Mutations in a nanobody designed against a DUF2769 domain-containing protein

The target was a DUF2769 domain-containing protein from Methanomicrobiales, possibly a single domain of it: MDKFTEMREKMDKMPAEEKEQAMIKNRSMCICGECPTYSSCMKEKDELLYCLNGKSVCPAVMKGCICPTCPVTGMMGLGKAYYCARGSEQELRGK

The starting nanobody, numbered sequentially along its chain, was: QVQLQESGGGLVQAGGSLRLSCAASGTTLSRNIVGWYRQAPGKEREFVATIRRNGITFYADSVKGRFTISRDNAKNTVYLQMNSLKPEDTAVYYCAVADVSYGYDPDGNVYWGQGTQVTVSS

Structure prediction before any mutation:
Amino acid sequence: MDKFTEMREKMDKMPAEEKEQAMIKNRSMCICGECPTYSSCMKEKDELLYCLNGKSVCPAVMKGCICPTCPVTGMMGLGKAYYCARGSEQELRGK
Amino acid sequence: QVQLQESGGGLVQAGGSLRLSCAASGTTLSRNIVGWYRQAPGKEREFVATIRRNGITFYADSVKGRFTISRDNAKNTVYLQMNSLKPEDTAVYYCAVADVSYGYDPDGNVYWGQGTQVTVSS
């Protein structure tokens, strides 16, 4: 079982309180706010965790991607780029 | 052009220690997010540790308390101190940096080293 599938199944079964704590931890580790593609629109909307949540509602101009060095994508076994412009890992896998 | 070279790997007995080095040229590691990853034969590449530009670190649960990532800005080098090594730590260890100086890359702007083998015997 790959790491992403294992972690997704675990998260799907979490009670709401545990999901909230996991989200707080994930947001603290997220580096999207330091990425050159992260725009003022994205900052104003307080968007993070595109790899898990899906693409930004803001127009995204691809100016470079640092996702492979992110603790969140590293812990989840994620290898794709530009989630903010393309969609979440699950969406890009076609699920 | 960005180049990363890992060193410091080798054979060590369980319970032992190693320090890996990642020396960089063509990029300034202190201005970027730098990480260590590992891959055992037949397995997916696994996150080990990162160090952010402001010096904050994060570790995979499997290595927390045993491994320490650090940076020497004067040498443009990032280290991974590995203590209390276990056979399951056996892998090729890679360092990686994101450098966006060279513009858009649809697969991301991450550069990897060649890797250094760490083998932990029981």
């Amino acid at each position: 079982m790959d790491k992403f599938t294992e972690m997704r199944e675990k998260m799907d079964k979490m009670p709401a309180e545990e999901k909230e704590q996991a989200m707080i931890k994930n947001r603290s580790m997220c580096i999207c706010g330091e990425c050159p593609t992260y725009s003022s629109c994205m900052k104003e909307k307080d968007e993070l965790l595109y790899c898990l949540n899906g693409k930004s509602v803001c127009p995204a101009v691809m100016k470079g991607c640092i996702c492979p060095t992110c603790p969140v994508t590293g812990m989840m076994g994620l290898g794709k780029a530009y989630y903010c412009a393309r969609g979440s890992e699950q969406e890009l896998r076609g699920k | 052009q960005v180049q990363l070279q890992e060193s410091g790997g080798g054979l060590v007995q369980a319970g032992g220690s190693l320090r890996l080095s990642c020396a960089a040229s063509g990029t300034t590691l202190s201005r970027n997010i730098v990480g260590w990853y590992r891959q055992a034969p037949g397995k997916e590449r696994e996150f080990v540790a990162t160090i952010r530009r402001n010096g904050i670190t994060f570790y995979a649960d499997s290595v927390k308390g045993r491994f320490t990532i650090s940076r020497d800005n004067a040498k443009n080098t990032v280290y991974l101190q590995m203590n209390s090594l276990k056979p399951e730590d056996t892998a090729v260890y890679y360092c990686a940096v994101a450098d966006v100086s060279y513009g858009y890359d649809p697969d991301g702007n991450v550069y990897w080293g060649q890797g250094t083998q760490v083998t932990v015997s029981s």

All structures and effects on binding described here were computed, and none came from a laboratory experiment.

The first mutant was R53G+P106S. In the binder's CDR2, R53 had formed a salt bridge with target E34 and a hydrogen bond to its backbone, while P106 in CDR3 had grazed target A81 and Y82. The pair seemed to diminish predicted affinity, and the starting design remained the template, the best design so far. The mutant could not be placed reliably on the target. Losing the charge pair was a plausible cause, although both mutations would also have loosened their loops.

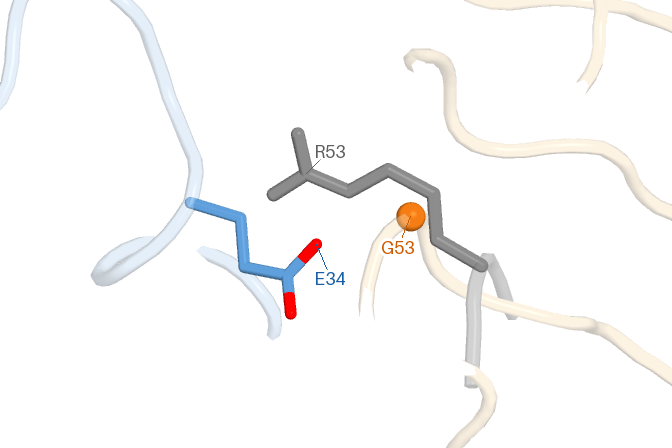
R53G near target E34, with the old side chain in gray, the new one in orange and target residues in blue. These views use one predicted model apiece and draw its polar contacts as dashes; only those that persist from model to model count as bonds in the text.

P106I then changed that lightly contacting proline alone. Its expected effect was that binding became neither stronger nor weaker, and the template was kept. Isoleucine rested against target Y82, with small contact gains elsewhere, which suggested that the site tolerated another aliphatic side chain without rewarding it.

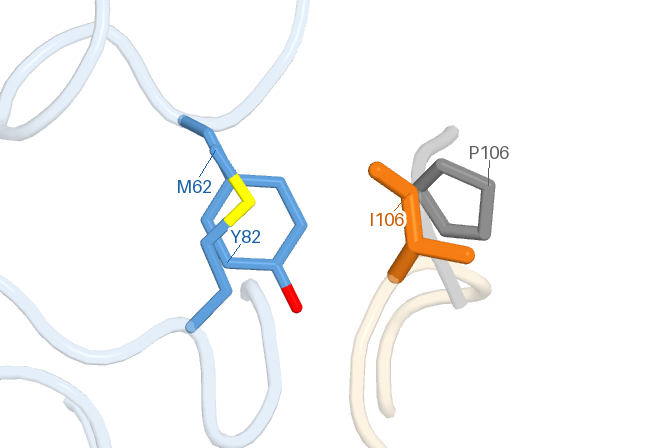
P106I near target M62 and Y82.

A98L+D105I+V110W altered CDR3, where A98 had touched target I66, the backbone of D105 had hydrogen-bonded to target Y82, and V110 had lain against target P68 and T69. The combination was judged a loss for predicted binding. No dependable complex emerged. Leucine and tryptophan may have crowded the target loop, but their separate effects were unknown.

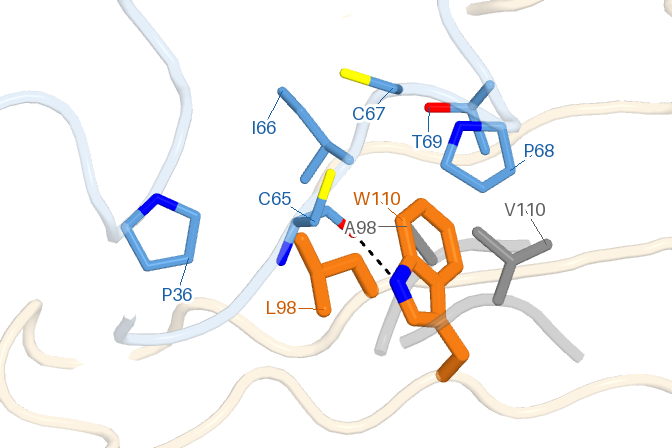
V110W and A98L beside target residues C65 to T69 and P36.

I33F+R52K+Y104L involved every CDR. I33 in CDR1 had contacted target I31, E34 and T69, R52 in CDR2 had met I31 and paired with the charge of E34, and Y104 in CDR3 had touched target M62 and Y82. These mutations appeared to lower modelled affinity and left the binding mode uncertain. Lysine preserved the positive charge, so the cost perhaps lay in side-chain shape.

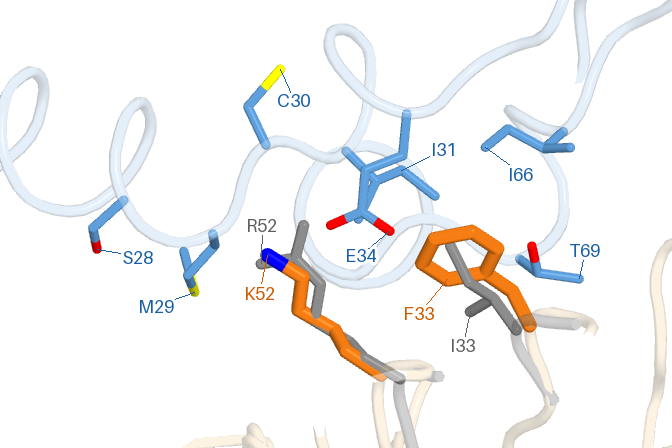
I33F and R52K among target residues including I31, E34, I66 and T69.

I33F+D107Y+N109T combined the same CDR1 mutation with changes in CDR3. D107 had only brushed target A81, whereas N109 had hydrogen-bonded to target Y82 and the backbone of C65. The predicted result was weaker binding, again without a trustworthy structure. The ring at position 33 may have been too bulky, or threonine too short to replace asparagine.

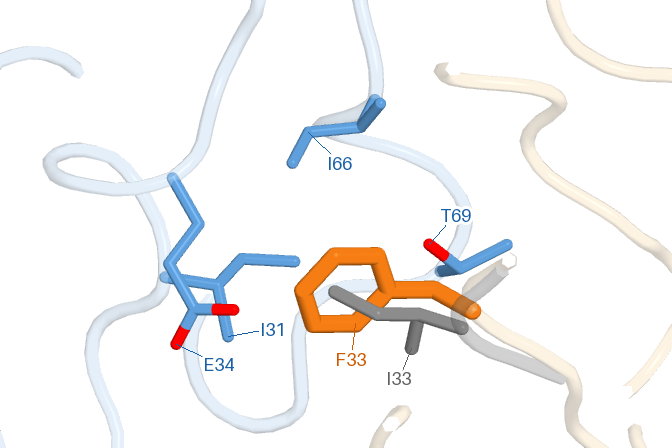
I33F near target I31, E34, I66 and T69.

D105V+G108M+N109F placed hydrophobic residues along CDR3. Besides D105 and N109, both hydrogen-bonding partners of target Y82, it replaced G108, which had skimmed target C65, A81 and Y82. The calculations counted this against binding and gave no settled orientation. Phenylalanine could not supply the hydrogen bonds of an amide, and replacing glycine may have strained the loop.

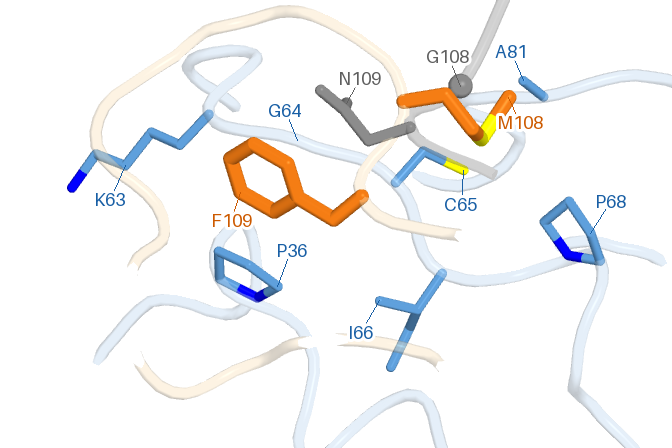
N109F and G108M near target residues including G64, C65 and A81.

In V100R+G108A, the same glycine changed together with V100, a CDR3 residue that had sat against target P36 and G64. Predicted affinity seemed to fall, and the complex was poorly defined. A long, charged arginine may have suited this compact patch badly, though the alanine could also have been responsible.

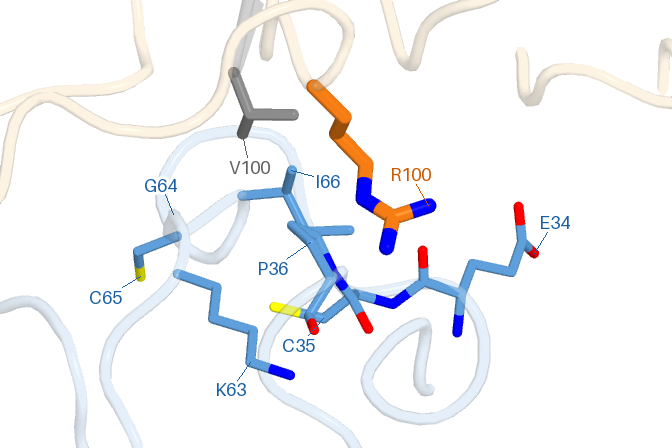
V100R, with the variant laid onto the earlier design's pose, near target residues including P36 and G64.

I33K+F58M replaced the isoleucine facing target I31, E34 and T69, and the CDR2 phenylalanine that had covered target M29 and P71. The likely effect, as modelled, was weaker binding. No reliable pose was found. Burying a charge near target I31 and removing an aromatic ring from a hydrophobic patch were both possible penalties.

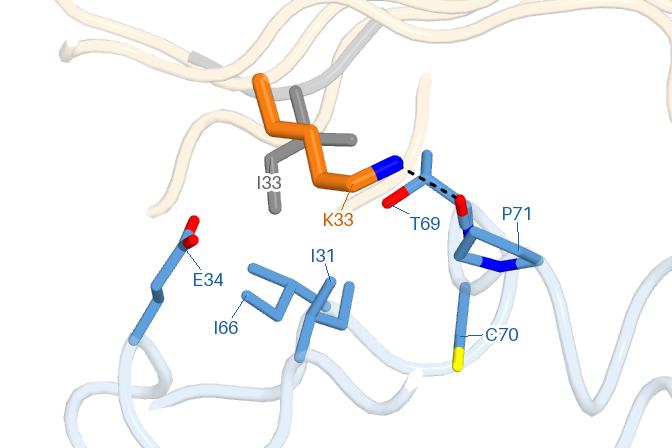
I33K near target residues including I31, E34, I66 and T69.

A98T alone enlarged the CDR3 alanine that had touched target I66. It was classed as unfavorable for predicted binding, so the starting design was still the template. With no credible complex to inspect, the contacts offered no explanation.

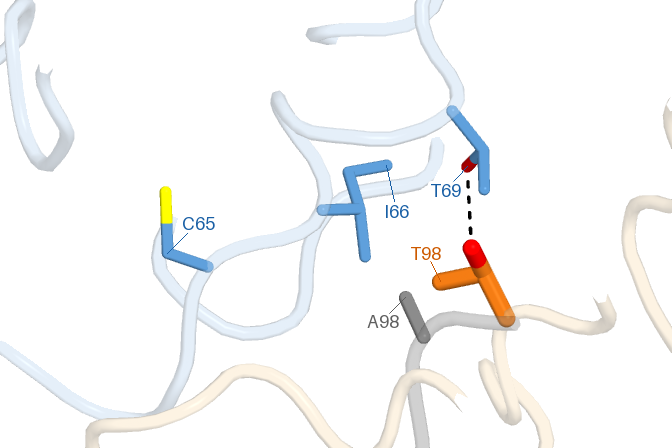
A98T near target C65, I66 and T69.

A96I+A98T+G103R joined that threonine to other CDR3 mutations. A96 had scarcely reached target T69, and G103 had made no consistent contact. The combination appeared to enhance predicted affinity greatly and became the template. I96 now leaned on target T69, while T98 fitted against target I66, P68 and T69 and hydrogen-bonded to T69. R103 found no stable partner, and the contacts of binder D105 with Y82 and of binder V110 with T69 were lost. Threonine's methyl and hydroxyl groups matched this partly polar loop, but since A98T alone had done worse, any benefit evidently depended on one or both accompanying mutations.

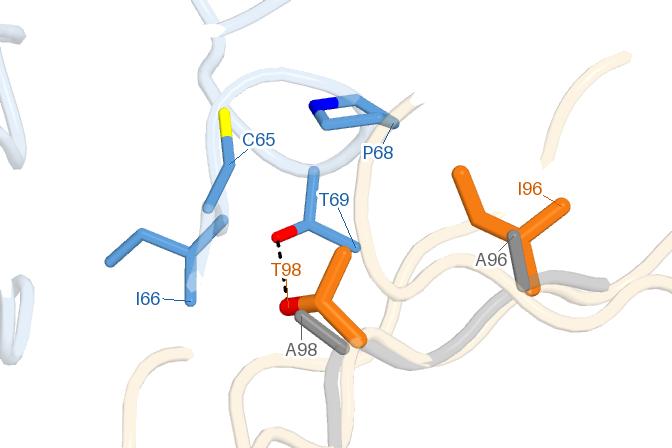
A98T and A96I near target C65, I66, P68 and T69.

I33Q+Y104F was made on this new template, in which I33 touched target I31 and T69, and Y104 touched target M62 and Y82. Binding was expected to stay about the same, and neither mutation was kept. Q33 retained its neighbors, reached target I66 and hydrogen-bonded to target E34. F104 lost steady contact, while binder P106 engaged M62 and Y82 instead. These gains may have offset losses that included the main-chain hydrogen bond between binder N109 and target C65.

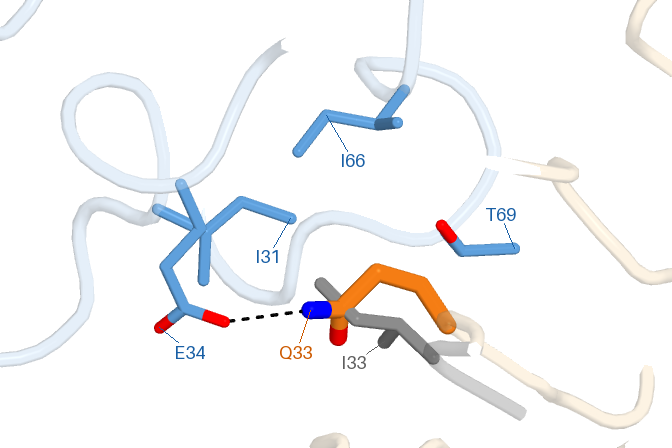
I33Q near target I31, E34, I66 and T69.

I33S+R52I+V100Q replaced the same isoleucine, the arginine paired with target E34, and the valine lying on target P36 and G64. The set was rated a setback for modelled binding. S33 hydrogen-bonded to target T69 but left I31, I52 touched target I31 and E34 without a salt bridge, and Q100 kept P36 but not G64. Binder N109 also lost its hydrogen bonds to target C65. A disturbed CDR3 may have contributed, but no individual mutation could be blamed.

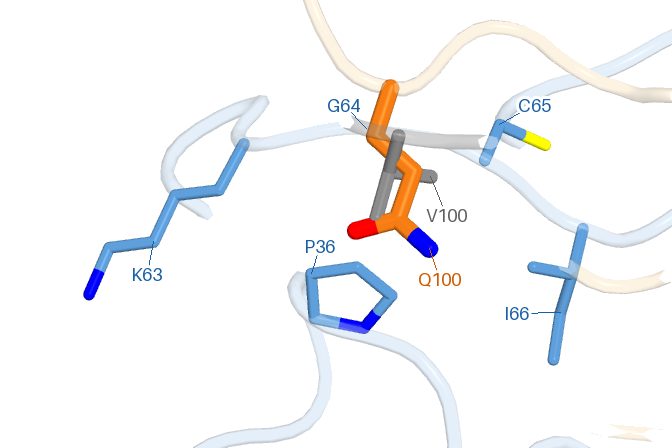
V100Q near target P36, K63, G64, C65 and I66.

Y102P changed a CDR3 tyrosine that had lacked any lasting target contact. It seemed to raise predicted affinity and was carried into the template. Proline settled against target P36 and K63, binder I33 gained target E34 and I66, and binder I96 gained target P68. Meanwhile V100 withdrew from target P36 and G64, and R53 lost its hydrogen bond to the E34 backbone. The rigid ring probably favored a loop shape that fitted this surface better.

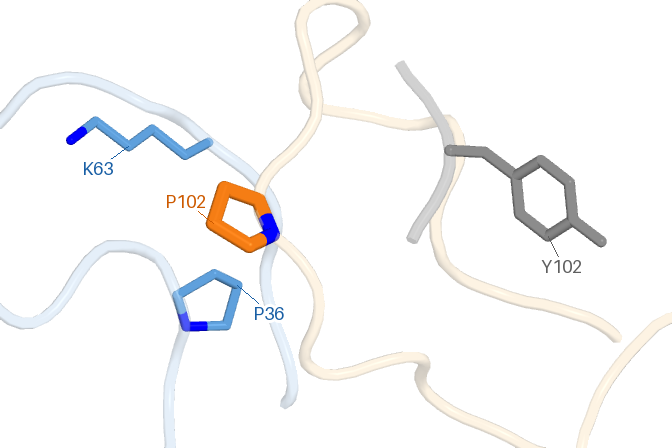
Y102P near target P36 and K63, with the old binder laid onto the new pose.

I96Y+N109G altered both ends of CDR3. I96 had contacted target P68 and T69, and N109 had touched target G64 and hydrogen-bonded to the C65 backbone. The computed effect was much weaker binding, and the template stood. Y96 kept only T69, and G109 made no steady contact. Binder I33 lost target I66 and T69, and framework Y37 lost its hydrogen bond to the target P68 backbone. The hold on this target loop had apparently loosened, through the added bulk, the missing amide or both.

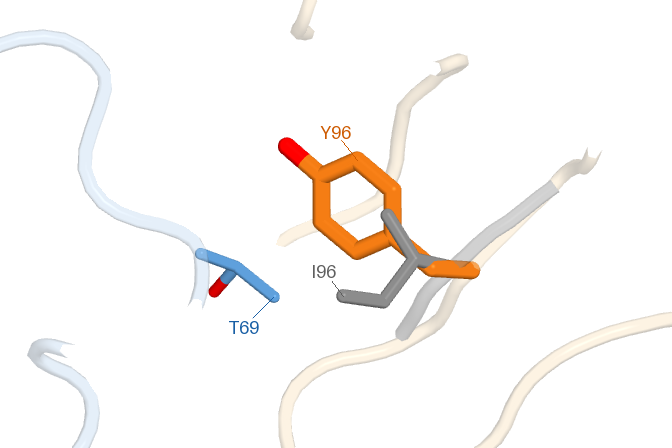
I96Y near target T69, with the old binder laid onto the new pose.

Y104D introduced a negative charge at a CDR3 position that by then had no regular contact with the target. It was considered neutral for predicted binding and was not retained. Aspartate was equally unengaged, which probably explained why so different a side chain mattered so little.

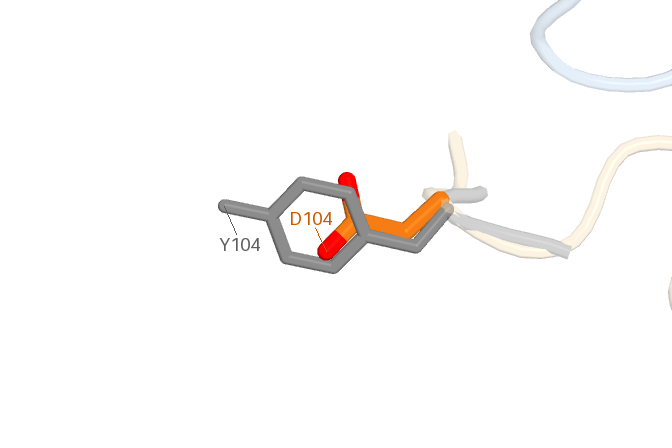
Y104D, with no target residue close enough to be drawn.

R52L+I56E modified CDR2, where R52 had touched target I31 and formed a salt bridge with E34, and I56 had made no persistent contact. The pair appeared to improve modelled affinity and became the template. L52 lay against target I31 and P71, and binder F58 gained target M75, although I33 and I96 shed some contacts. E56 stayed clear of the target. Leucine plausibly suited the hydrophobic patch while binder R53 still paired with E34, but its contribution was not isolated from that of I56E.

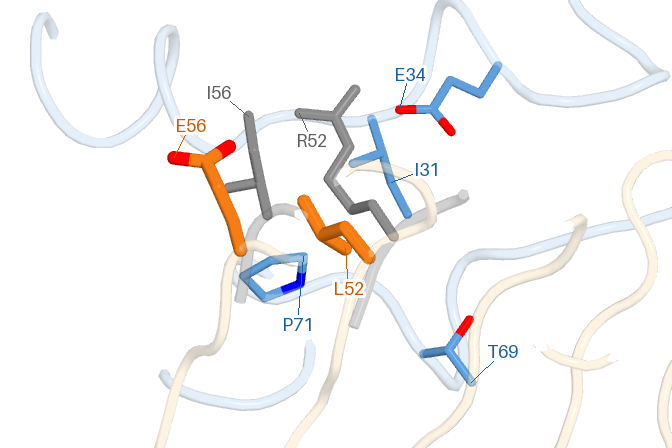
R52L and I56E, shown with target I31, E34, T69 and P71.

V100M lengthened a CDR3 residue that now only grazed target E34, P36 and I66. Binding was predicted to weaken, and valine was kept. Methionine pressed against target E34, perhaps shielding the carboxylate from water without offering a polar partner. The arginine and glutamine mutants had also fared worse, consistent with a preference for a compact residue here.

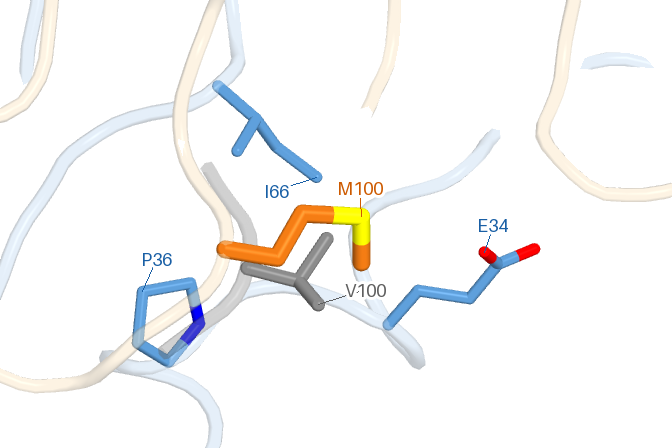
V100M near target E34, P36 and I66.

P106F replaced the CDR3 proline that now rested on target M62 and Y82 and hydrogen-bonded to Y82 through its backbone. The mutation was judged detrimental to predicted binding and was discarded. Phenylalanine preserved these interactions, and binder Y104 gained target K63, so the contacts did not account for the decline.

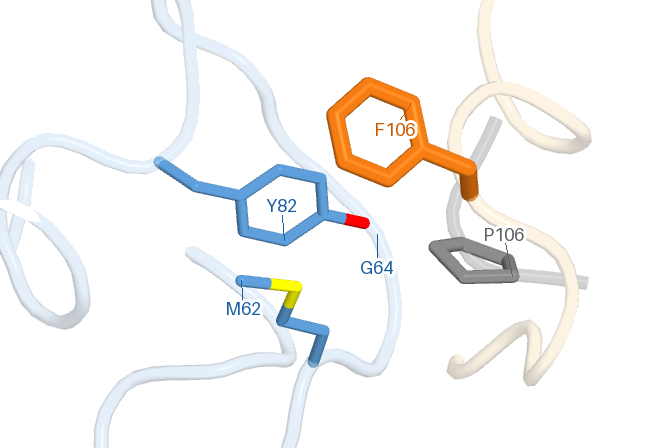
P106F near target M62, G64 and Y82.

The best design overall carried R52L+I56E+A96I+A98T+Y102P+G103R. It was predicted to bind far better than the starting nanobody, through a confidently modelled interface, and its sequence was: QVQLQESGGGLVQAGGSLRLSCAASGTTLSRNIVGWYRQAPGKEREFVATILRNGETFYADSVKGRFTISRDNAKNTVYLQMNSLKPEDTAVYYCIVTDVSPRYDPDGNVYWGQGTQVTVSS

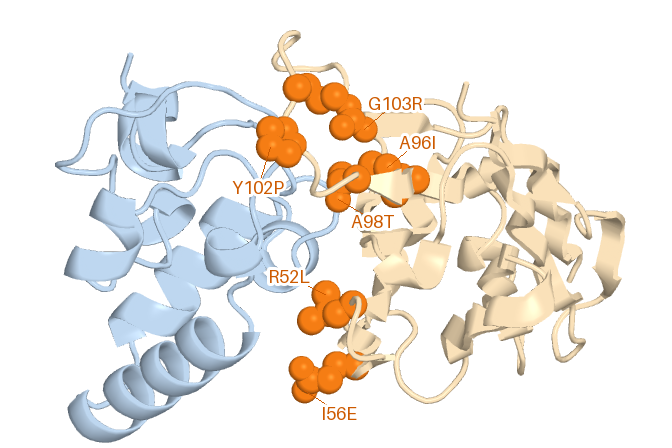
The final complex, with the target in pale blue, the binder in pale orange and the side chains that differ from the start as orange spheres.

The predictions favored a close hold on the target loop from G64 to T69. On the binder, this meant a medium aliphatic residue at 96 together with threonine at 98, supported by I33, with Y37 and T50 hydrogen-bonding to the target backbone. Asparagine at 109 bonded to the backbone of target C65, and every mutant that replaced it fared worse, though always alongside other mutations. The hydrophobic patch of target M29, I31, P71, G74 and M75 suited the binder's leucine at 52 and phenylalanines at 47 and 58, while arginine at 53 complemented target E34.

In CDR3, the models favored proline at 102 against target P36 and K63, and proline at 106 against target M62 and Y82. Binder R103 met K63 through its backbone, so the value of its charge remained unclear, and position 104 was tolerant once out of contact. The predictions argued against long side chains at 100 and phenylalanine at 106 and, less certainly because the mutations came in groups, against bulky residues at 33, 96 and 98.